# Refining a minibinder against RNA 2',3'-cyclic phosphodiesterase

The target is an RNA 2',3'-cyclic phosphodiesterase from Eubacteriales, or possibly one domain of it. The binding site spans several strands and neighbouring loops, where basic side chains lie among aromatic and aliphatic ones.

Target sequence: MRLFISINFNEEICNKIYDAICEIKKISNKGNFSRKENLHVTLAFLGEINPEDVDKIKACMDRVKGENFDMHIQGLGRFKRTGFDIYWIGIEQSHAMNKLHALLNNELNDNGFPVELREFKPHLTLGRQVICHYQEAKKIIEDLGLIIQPVNKFSLMLSERKNGKLTYTELYTKNI

The starting binder has 78 residues and three helices, with a long loop between the second and third.

Starting sequence: MTLFQRRILRLRRRIARNPTAEDLEELEDMEEEFLDSVPPSGSSDGDGSDEEVSEDYELYQAFKEYLESRLRERERRQ

This is the structural model for those sequences.
């Protein structure tokens, strides 16, 4: 099973972000853009996990004692590769978000699960293989304004293909 | 070795014997998951990304090209 742990957005915020994605898509020559139902911020990527270990992951999540916080969405960024640009929205880091990430990844690591060792830079991926006028796309995201998502829970997600579509299914949710 | 590198190496071992169209789909799903789990560079305007992130993404691209080539060769020999 391919698993990750994420913070999800409420429906209103998903709609606002997706409307901006659609505007960027309209001015883009090419790109594989995220679907509305797949919008999220990843806290931990687990990769291929034996189904017998799922309850162990849930137990790791249950031991995390974070604090509620507001997640602030920032401006557009890109990872520029000729013909392979990746577009993303930055997430403002807070002490509470960094603590949640650190506590979660420490629990996972202490229980033998692989964890990302790189610096945590929370973000929302908008699209890959994007060919677009970046400054126009940046303006679209700036016009969206500051979006604030209240965070009081995080979820274990299953990544699988259903009917030829990459689909994320919520398996478990821990209230902070 | 990163999580992404380990998954690519496991997939590479499986494909070495008999590549399939499902292997290409899995590799494309891995790209999306990679982009969600590991940030791009801290600079919004440059390709001054983290060197390790750039190396992982280059490994993905090289392996995707390899897999696509293997699938085309298999189709021609049928």

All structures here are computer models, and the effects on binding are predicted from them, not measured. Each design is made from the best one so far, the current lead, and compared with it. Replacements always refer to the binder.

## Helix 2 and its flanking segments

Given L35F, the design is expected to equal the current lead in binding the target. Leu35, in helix 2, packs against the target's Ile86 and Arg128, and its backbone hydrogen-bonds to His123 and Thr125. Phenylalanine keeps the Ile86 and His123 contacts but loses the others, while the backbone of binder residue 32 picks up Arg128. The larger ring seems to fit without adding anything, and leucine stays.

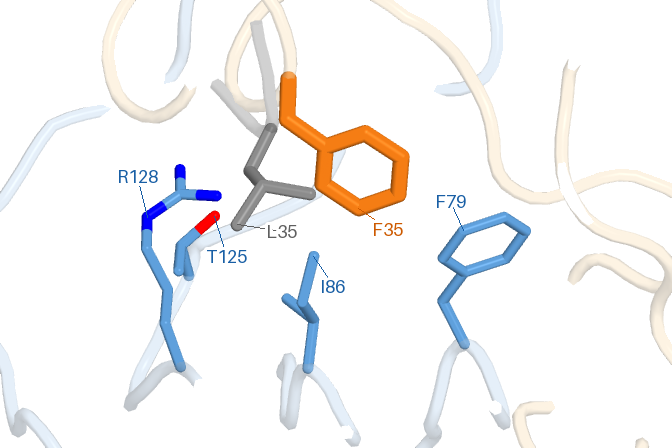
L35F is shown with target Phe79, Ile86, Thr125 and Arg128, with the old side chain gray, the new one orange and the target's residues blue. Here and below, any dashes link polar atoms that lie close in one sampled model; a bond that most other predictions lack is treated as absent in the text.

Judged against the current lead, the loop replacements V38P, P40S and D45S together confer diminished predicted binding. In the lead, Val38 rests on the target's Arg118, Pro40 lies against Trp88 and His123, and Asp45 only grazes Arg78. The variant cannot be placed reliably, so its contacts are unknown. Moving a proline could reshape the loop, and serine offers aromatic rings little nonpolar surface, but no single replacement can be blamed. The set is dropped.

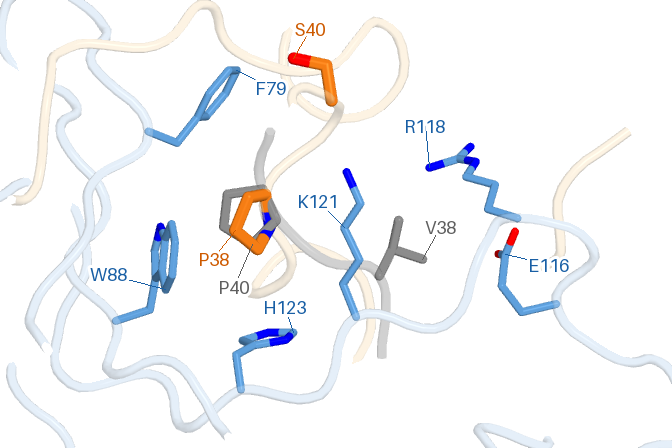
V38P and P40S are laid onto the earlier design's pose, near target Phe79, Trp88, Arg118 and His123.

Binding by the L9E design is predicted to resemble that of the current lead. Neither leucine nor glutamate at this helix 1 position makes lasting contact with the target, which probably explains why the added charge matters so little. Leu9 is retained.

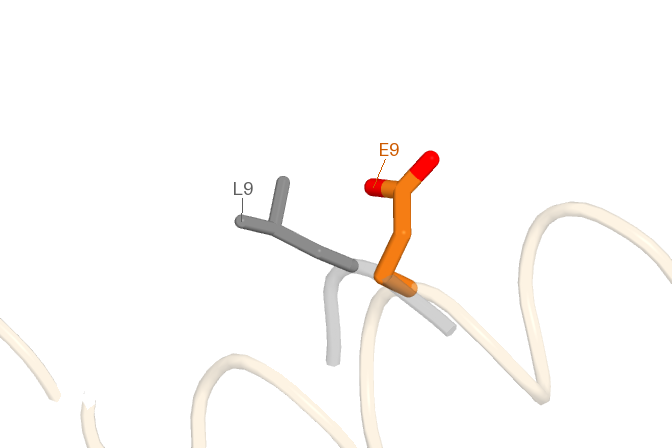
L9E is shown with no target residue close enough to be drawn.

Under E32Q, modelled binding to the target is improved. Glu32, in helix 2, packs against the target's Leu166. Glutamine preserves that packing and adds a hydrogen bond to Arg128. Elsewhere, the backbone of binder Glu28 also bonds to Arg128, and binder Ser41 settles against Phe79. Glutamine has much the same shape as glutamate without the charge, so it may suit a spot that is partly nonpolar and surrounded by the binder's own acids. This design becomes the current lead.

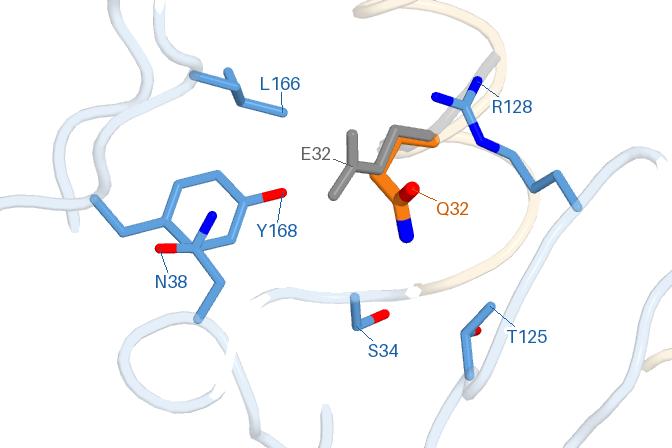
E32Q is shown with target Ser34, Arg128, Leu166 and Tyr168.

## The loop and contacts on either side

The predicted outcome for P39V, compared with the current lead, is a wash. Pro39 lies against the target's Lys121, and valine extends this packing to Trp88 and His123. However, the binder's neighbouring Pro40 gives up His123 and picks up Phe79. The loop appears to redistribute its contacts without a net benefit, so Pro39 remains.

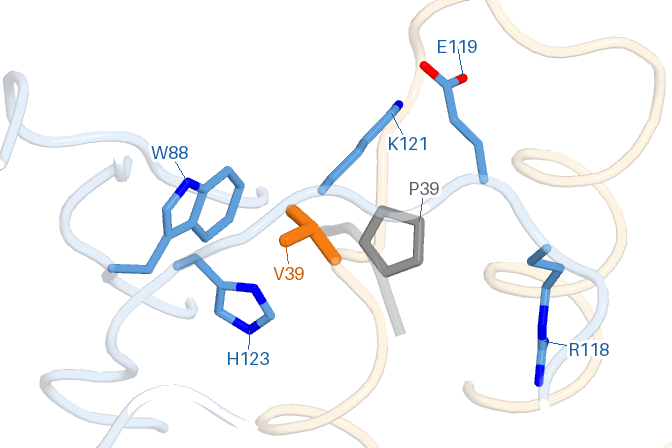
P39V is shown with target Trp88, Arg118, Lys121 and His123.

Given S41G, the design is expected to match the current lead in binding. Ser41 packs against the target's Phe79, whereas glycine makes a backbone hydrogen bond to Trp88. Binder Ser43 gains a backbone-to-backbone bond with Arg78, but binder Tyr57 leaves Phe79. Glycine allows backbone angles that other residues disfavor, and here the new bonds may simply offset the lost packing. The lead is unchanged.

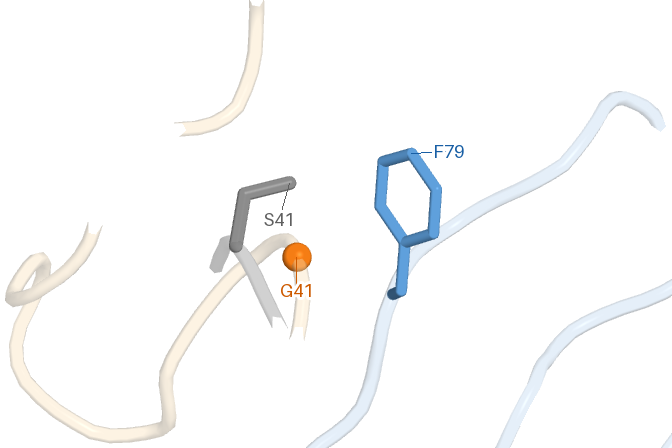
S41G is shown with target Phe79.

Judged against the current lead, E28R confers no change in computed binding. This helix 2 position hydrogen-bonds to the target's Arg128 through its backbone, both before and after the replacement. A backbone contact need not depend on the side chain, which may be why even a charge reversal is tolerated. Glu28 is kept.

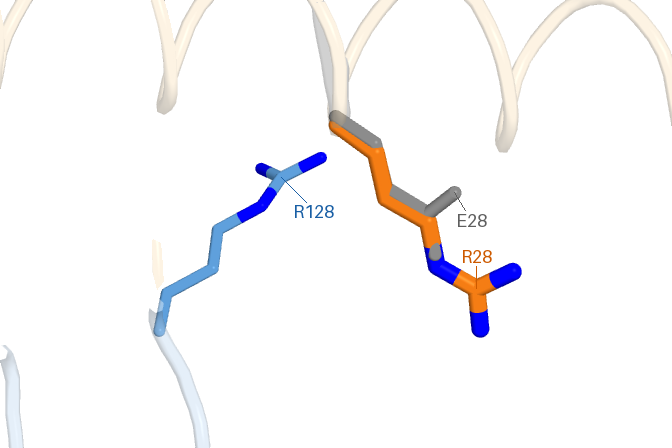
E28R is shown with target Arg128.

Binding by the L3I design is predicted to be on a par with that of the current lead. Leu3, in helix 1, packs against the target's Phe45, and isoleucine touches both Phe45 and Pro114. The two side chains have the same size and similar hydrophobicity, so either seems adequate for this patch. Leucine stays.

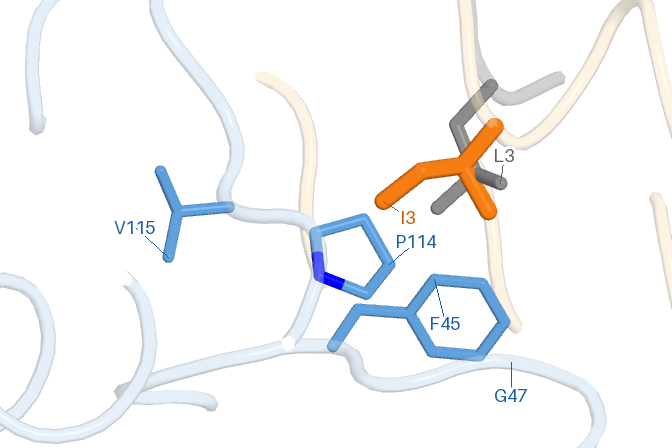
L3I is shown with target Phe45, Gly47, Pro114 and Val115.

Under P39G, predicted binding is preserved. Proline's packing against the target's Lys121 gives way to glancing contact with Lys121 and His123, and binder Ser41 loses Phe79. Since valine and glycine both perform like proline, the side chain at position 39 probably contributes little. The replacement is not carried forward.

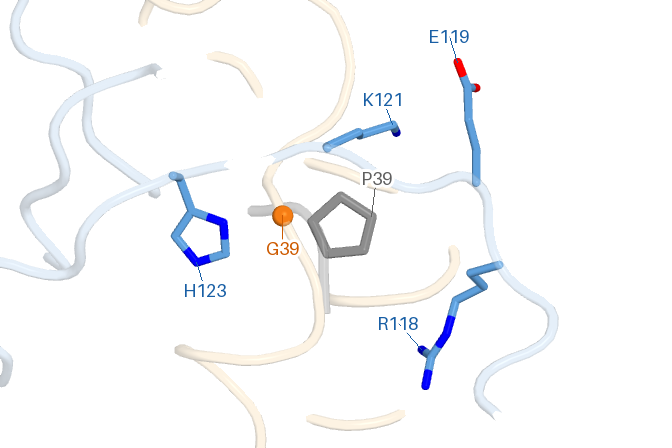
P39G is shown with target Arg118, Glu119, Lys121 and His123.

## Helix 3 and the loop leading into it

The computed outcome for D56Q, relative to the current lead, is a loss. Asp56, in helix 3, forms a salt bridge with the target's Arg118, which glutamine hardly touches. The likely cause is the missing charge pair. Compare position 32, where the acid had no salt bridge to lose: the effect of swapping an acid for an amide depends on its partners. Asp56 is retained.

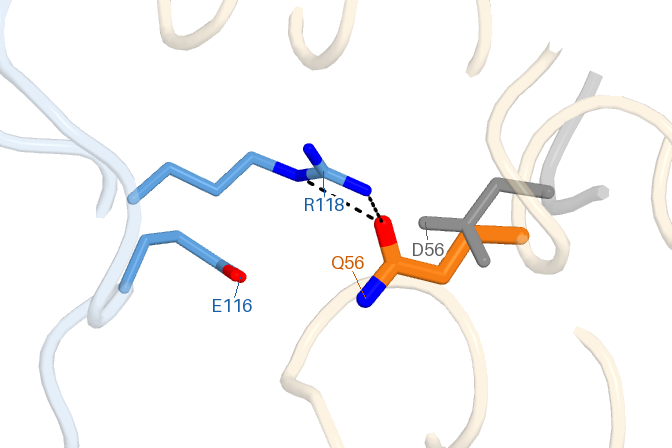
D56Q is shown with target Glu116 and Arg118.

Given S41G, S43G and S44E together, the design is expected to surpass the current lead in binding. Gly41 trades packing on the target's Phe79 for a backbone hydrogen bond to Trp88. Ser43 and Ser44 only brush the target in the lead, whereas Gly43 bonds backbone to backbone with Arg78, and the backbone of Glu44 bonds to Tyr134 and Lys138.

A more pliable, more acidic loop may settle better against this surface. Yet S41G alone produced the same Trp88 and Arg78 bonds without a predicted gain. That suggests a role for S43G, S44E or the combination, which these designs cannot separate. All three enter the current lead.

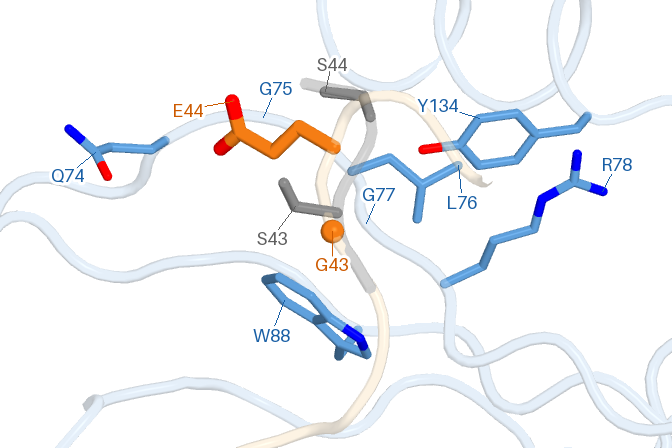
S44E and S43G are shown with target Leu76, Gly77, Arg78, Trp88 and Tyr134.

Judged against the current lead, Q61E confers improved predicted binding. Gln61, in helix 3, has no stable contact with the target, but glutamate forms a salt bridge with Arg81. Because the side chain barely changes shape, the new charge pair is the most plausible cause. This mirrors position 56: at both, the acid that reaches an arginine is favored over glutamine. Glu61 joins the current lead.

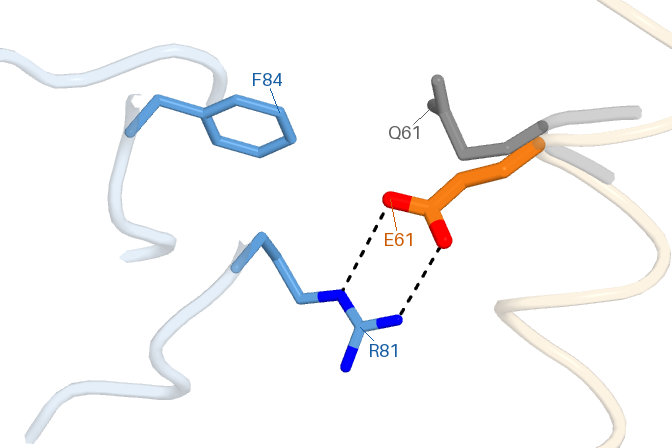
Q61E is shown with target Arg81 and Phe84.

Binding by the P40L design is predicted to resemble that of the current lead. Pro40 packs against the target's Trp88, Lys121 and His123. Leucine keeps Trp88 and His123 and exchanges Lys121 for Phe79, while binder Val38 loses Arg118 and Gly43 loses its bond to Arg78. The aromatic patch evidently accepts another nonpolar residue, perhaps at some cost to the surrounding loop. Proline stays.

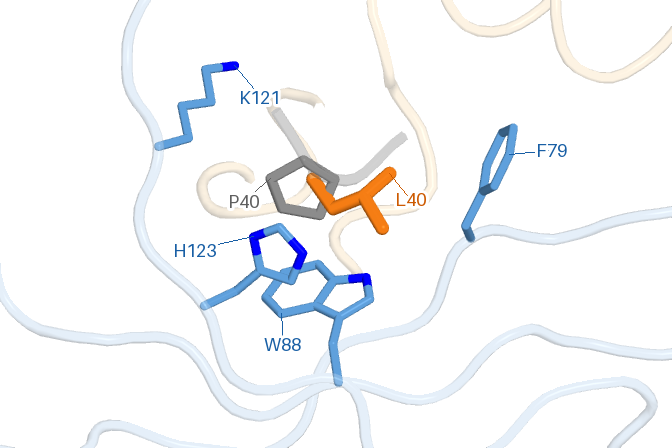
P40L is shown with target Phe79, Trp88, Lys121 and His123.

## The rim of the interface and the outer helix faces

Under M30R, modelled binding is impaired. Met30, in helix 2, makes no persistent contact with the target, while arginine presses against the target's Arg2 and brings two positive charges together. Helix 1 also shifts its contacts, with binder Leu3 moving from Phe45 to Val115. Repulsion is a reasonable explanation, especially as Arg2 is the salt-bridge partner of the binder's Asp29 and Glu33. Met30 is kept.

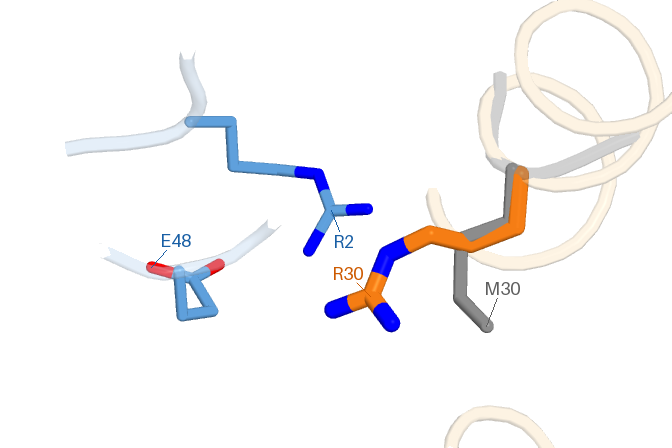
M30R is shown with target Arg2 and Glu48.

The predicted outcome for E68V, compared with the current lead, is neutral. Neither glutamate nor valine at this helix 3 position engages the target, and the lost charge has no evident partner there. The lead keeps Glu68.

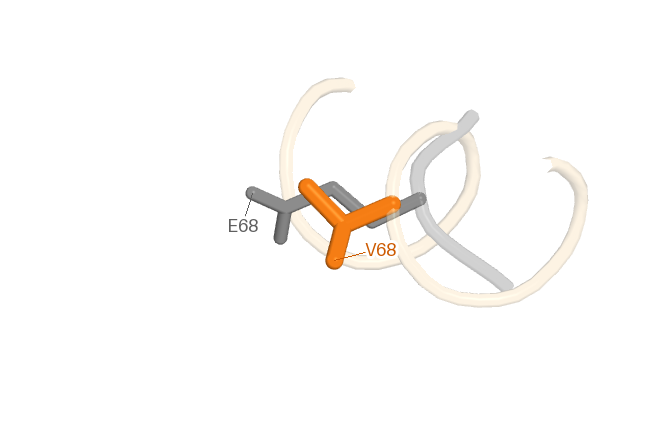
E68V is shown with no target residue close enough to be drawn.

Given E26D, M30R and D45N together, the design is expected to fall short of the current lead in binding. In helix 2, Glu26 sits near the like-charged target Glu48, whereas Asp26 forms a salt bridge with Arg2. Arg30, replacing the unengaged methionine, pairs with Glu48 but still lies close to Arg2. In the loop, Asn45 loses the salt bridge that Asp45 makes with target Lys138.

Binder Leu3 again leaves Phe45, and binder Glu25 loses its salt bridge to Arg161. M30R is a suspect because it is unfavorable alone, although the other replacements may contribute. New salt bridges do not guarantee a better design, and none of the three is adopted.

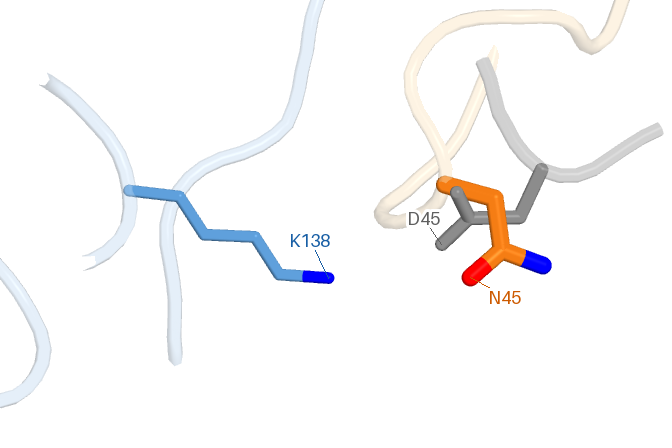
D45N, one of this design's replacements, is shown with target Lys138.

Judged against the current lead, L24F confers weaker predicted binding. Neither leucine nor phenylalanine at this helix 2 position has a consistent contact with the target, so the contacts do not explain the result. The bulkier ring might disturb the binder's own helix packing, but that is conjecture. Leu24 remains.

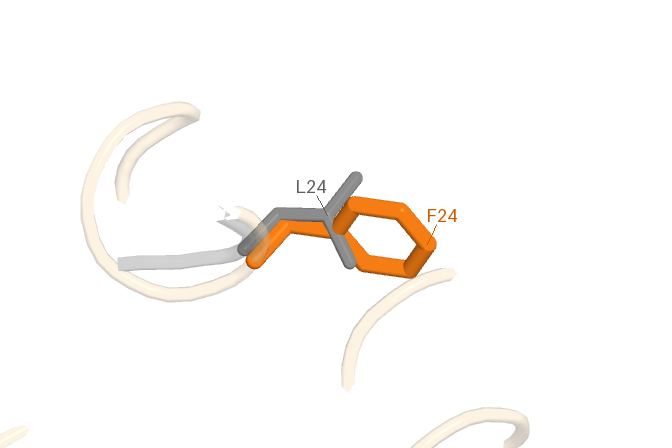
L24F is shown with no target residue close enough to be drawn.

Binding by the design carrying only D45N is predicted to match that of the current lead. The salt bridge from Asp45 to the target's Lys138 disappears, and asparagine merely skims Arg78, Tyr134 and Lys138. A charge pair on a flexible loop may be worth little. This also points to M30R, possibly with E26D, as the source of the three-replacement design's loss. Asp45 stays.

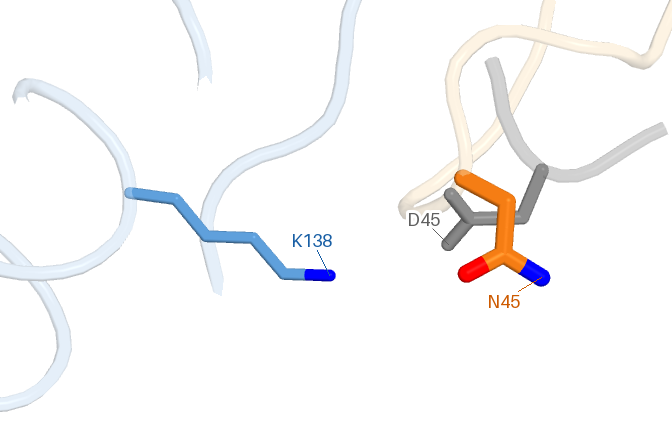
D45N is shown with target Lys138.

## The whole interface

The best design overall carries E32Q, S41G, S43G, S44E and Q61E. It is predicted to bind far better than the starting binder, and its interface is modelled with confidence.

Final sequence: MTLFQRRILRLRRRIARNPTAEDLEELEDMEQEFLDSVPPGGGEDGDGSDEEVSEDYELYEAFKEYLESRLRERERRQ

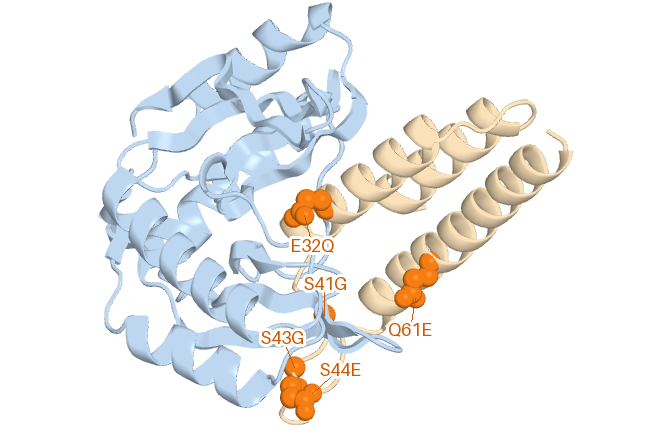
The final complex is shown with the target pale blue, the binder pale orange and the side chains that differ from the start as orange spheres.

The predictions favor a binder that meets this target's arginines with well-placed acids. The clearest cases are binder Asp56 with target Arg118 and binder Glu61 with target Arg81. The binder's Glu25, Asp29, Glu31 and Glu33 also pair with target Arg2, Arg128 or Arg161, though none is tested by replacement. At position 32, neutral glutamine is preferred, lying against target Leu166 and hydrogen-bonding to Arg128.

Nonpolar side chains suit binder position 3 against target Phe45, position 35 against Ile86, and position 40 against Trp88 and His123, with no predicted gain from the alternatives tried. The binder's Tyr57, never varied, covers target Phe79 and Ile86. In the loop, Gly41, Gly43 and Glu44 are favored as a set, although of their hydrogen bonds only that from Gly43 to target Arg78 persists in the final model.

Binder positions 9, 28, 39, 45 and 68 tolerate the single replacements tried. The predictions argue against removing the charge at 56, placing arginine at 30 beside the target's Arg2, putting phenylalanine at 24, and combining V38P, P40S and D45S in the loop.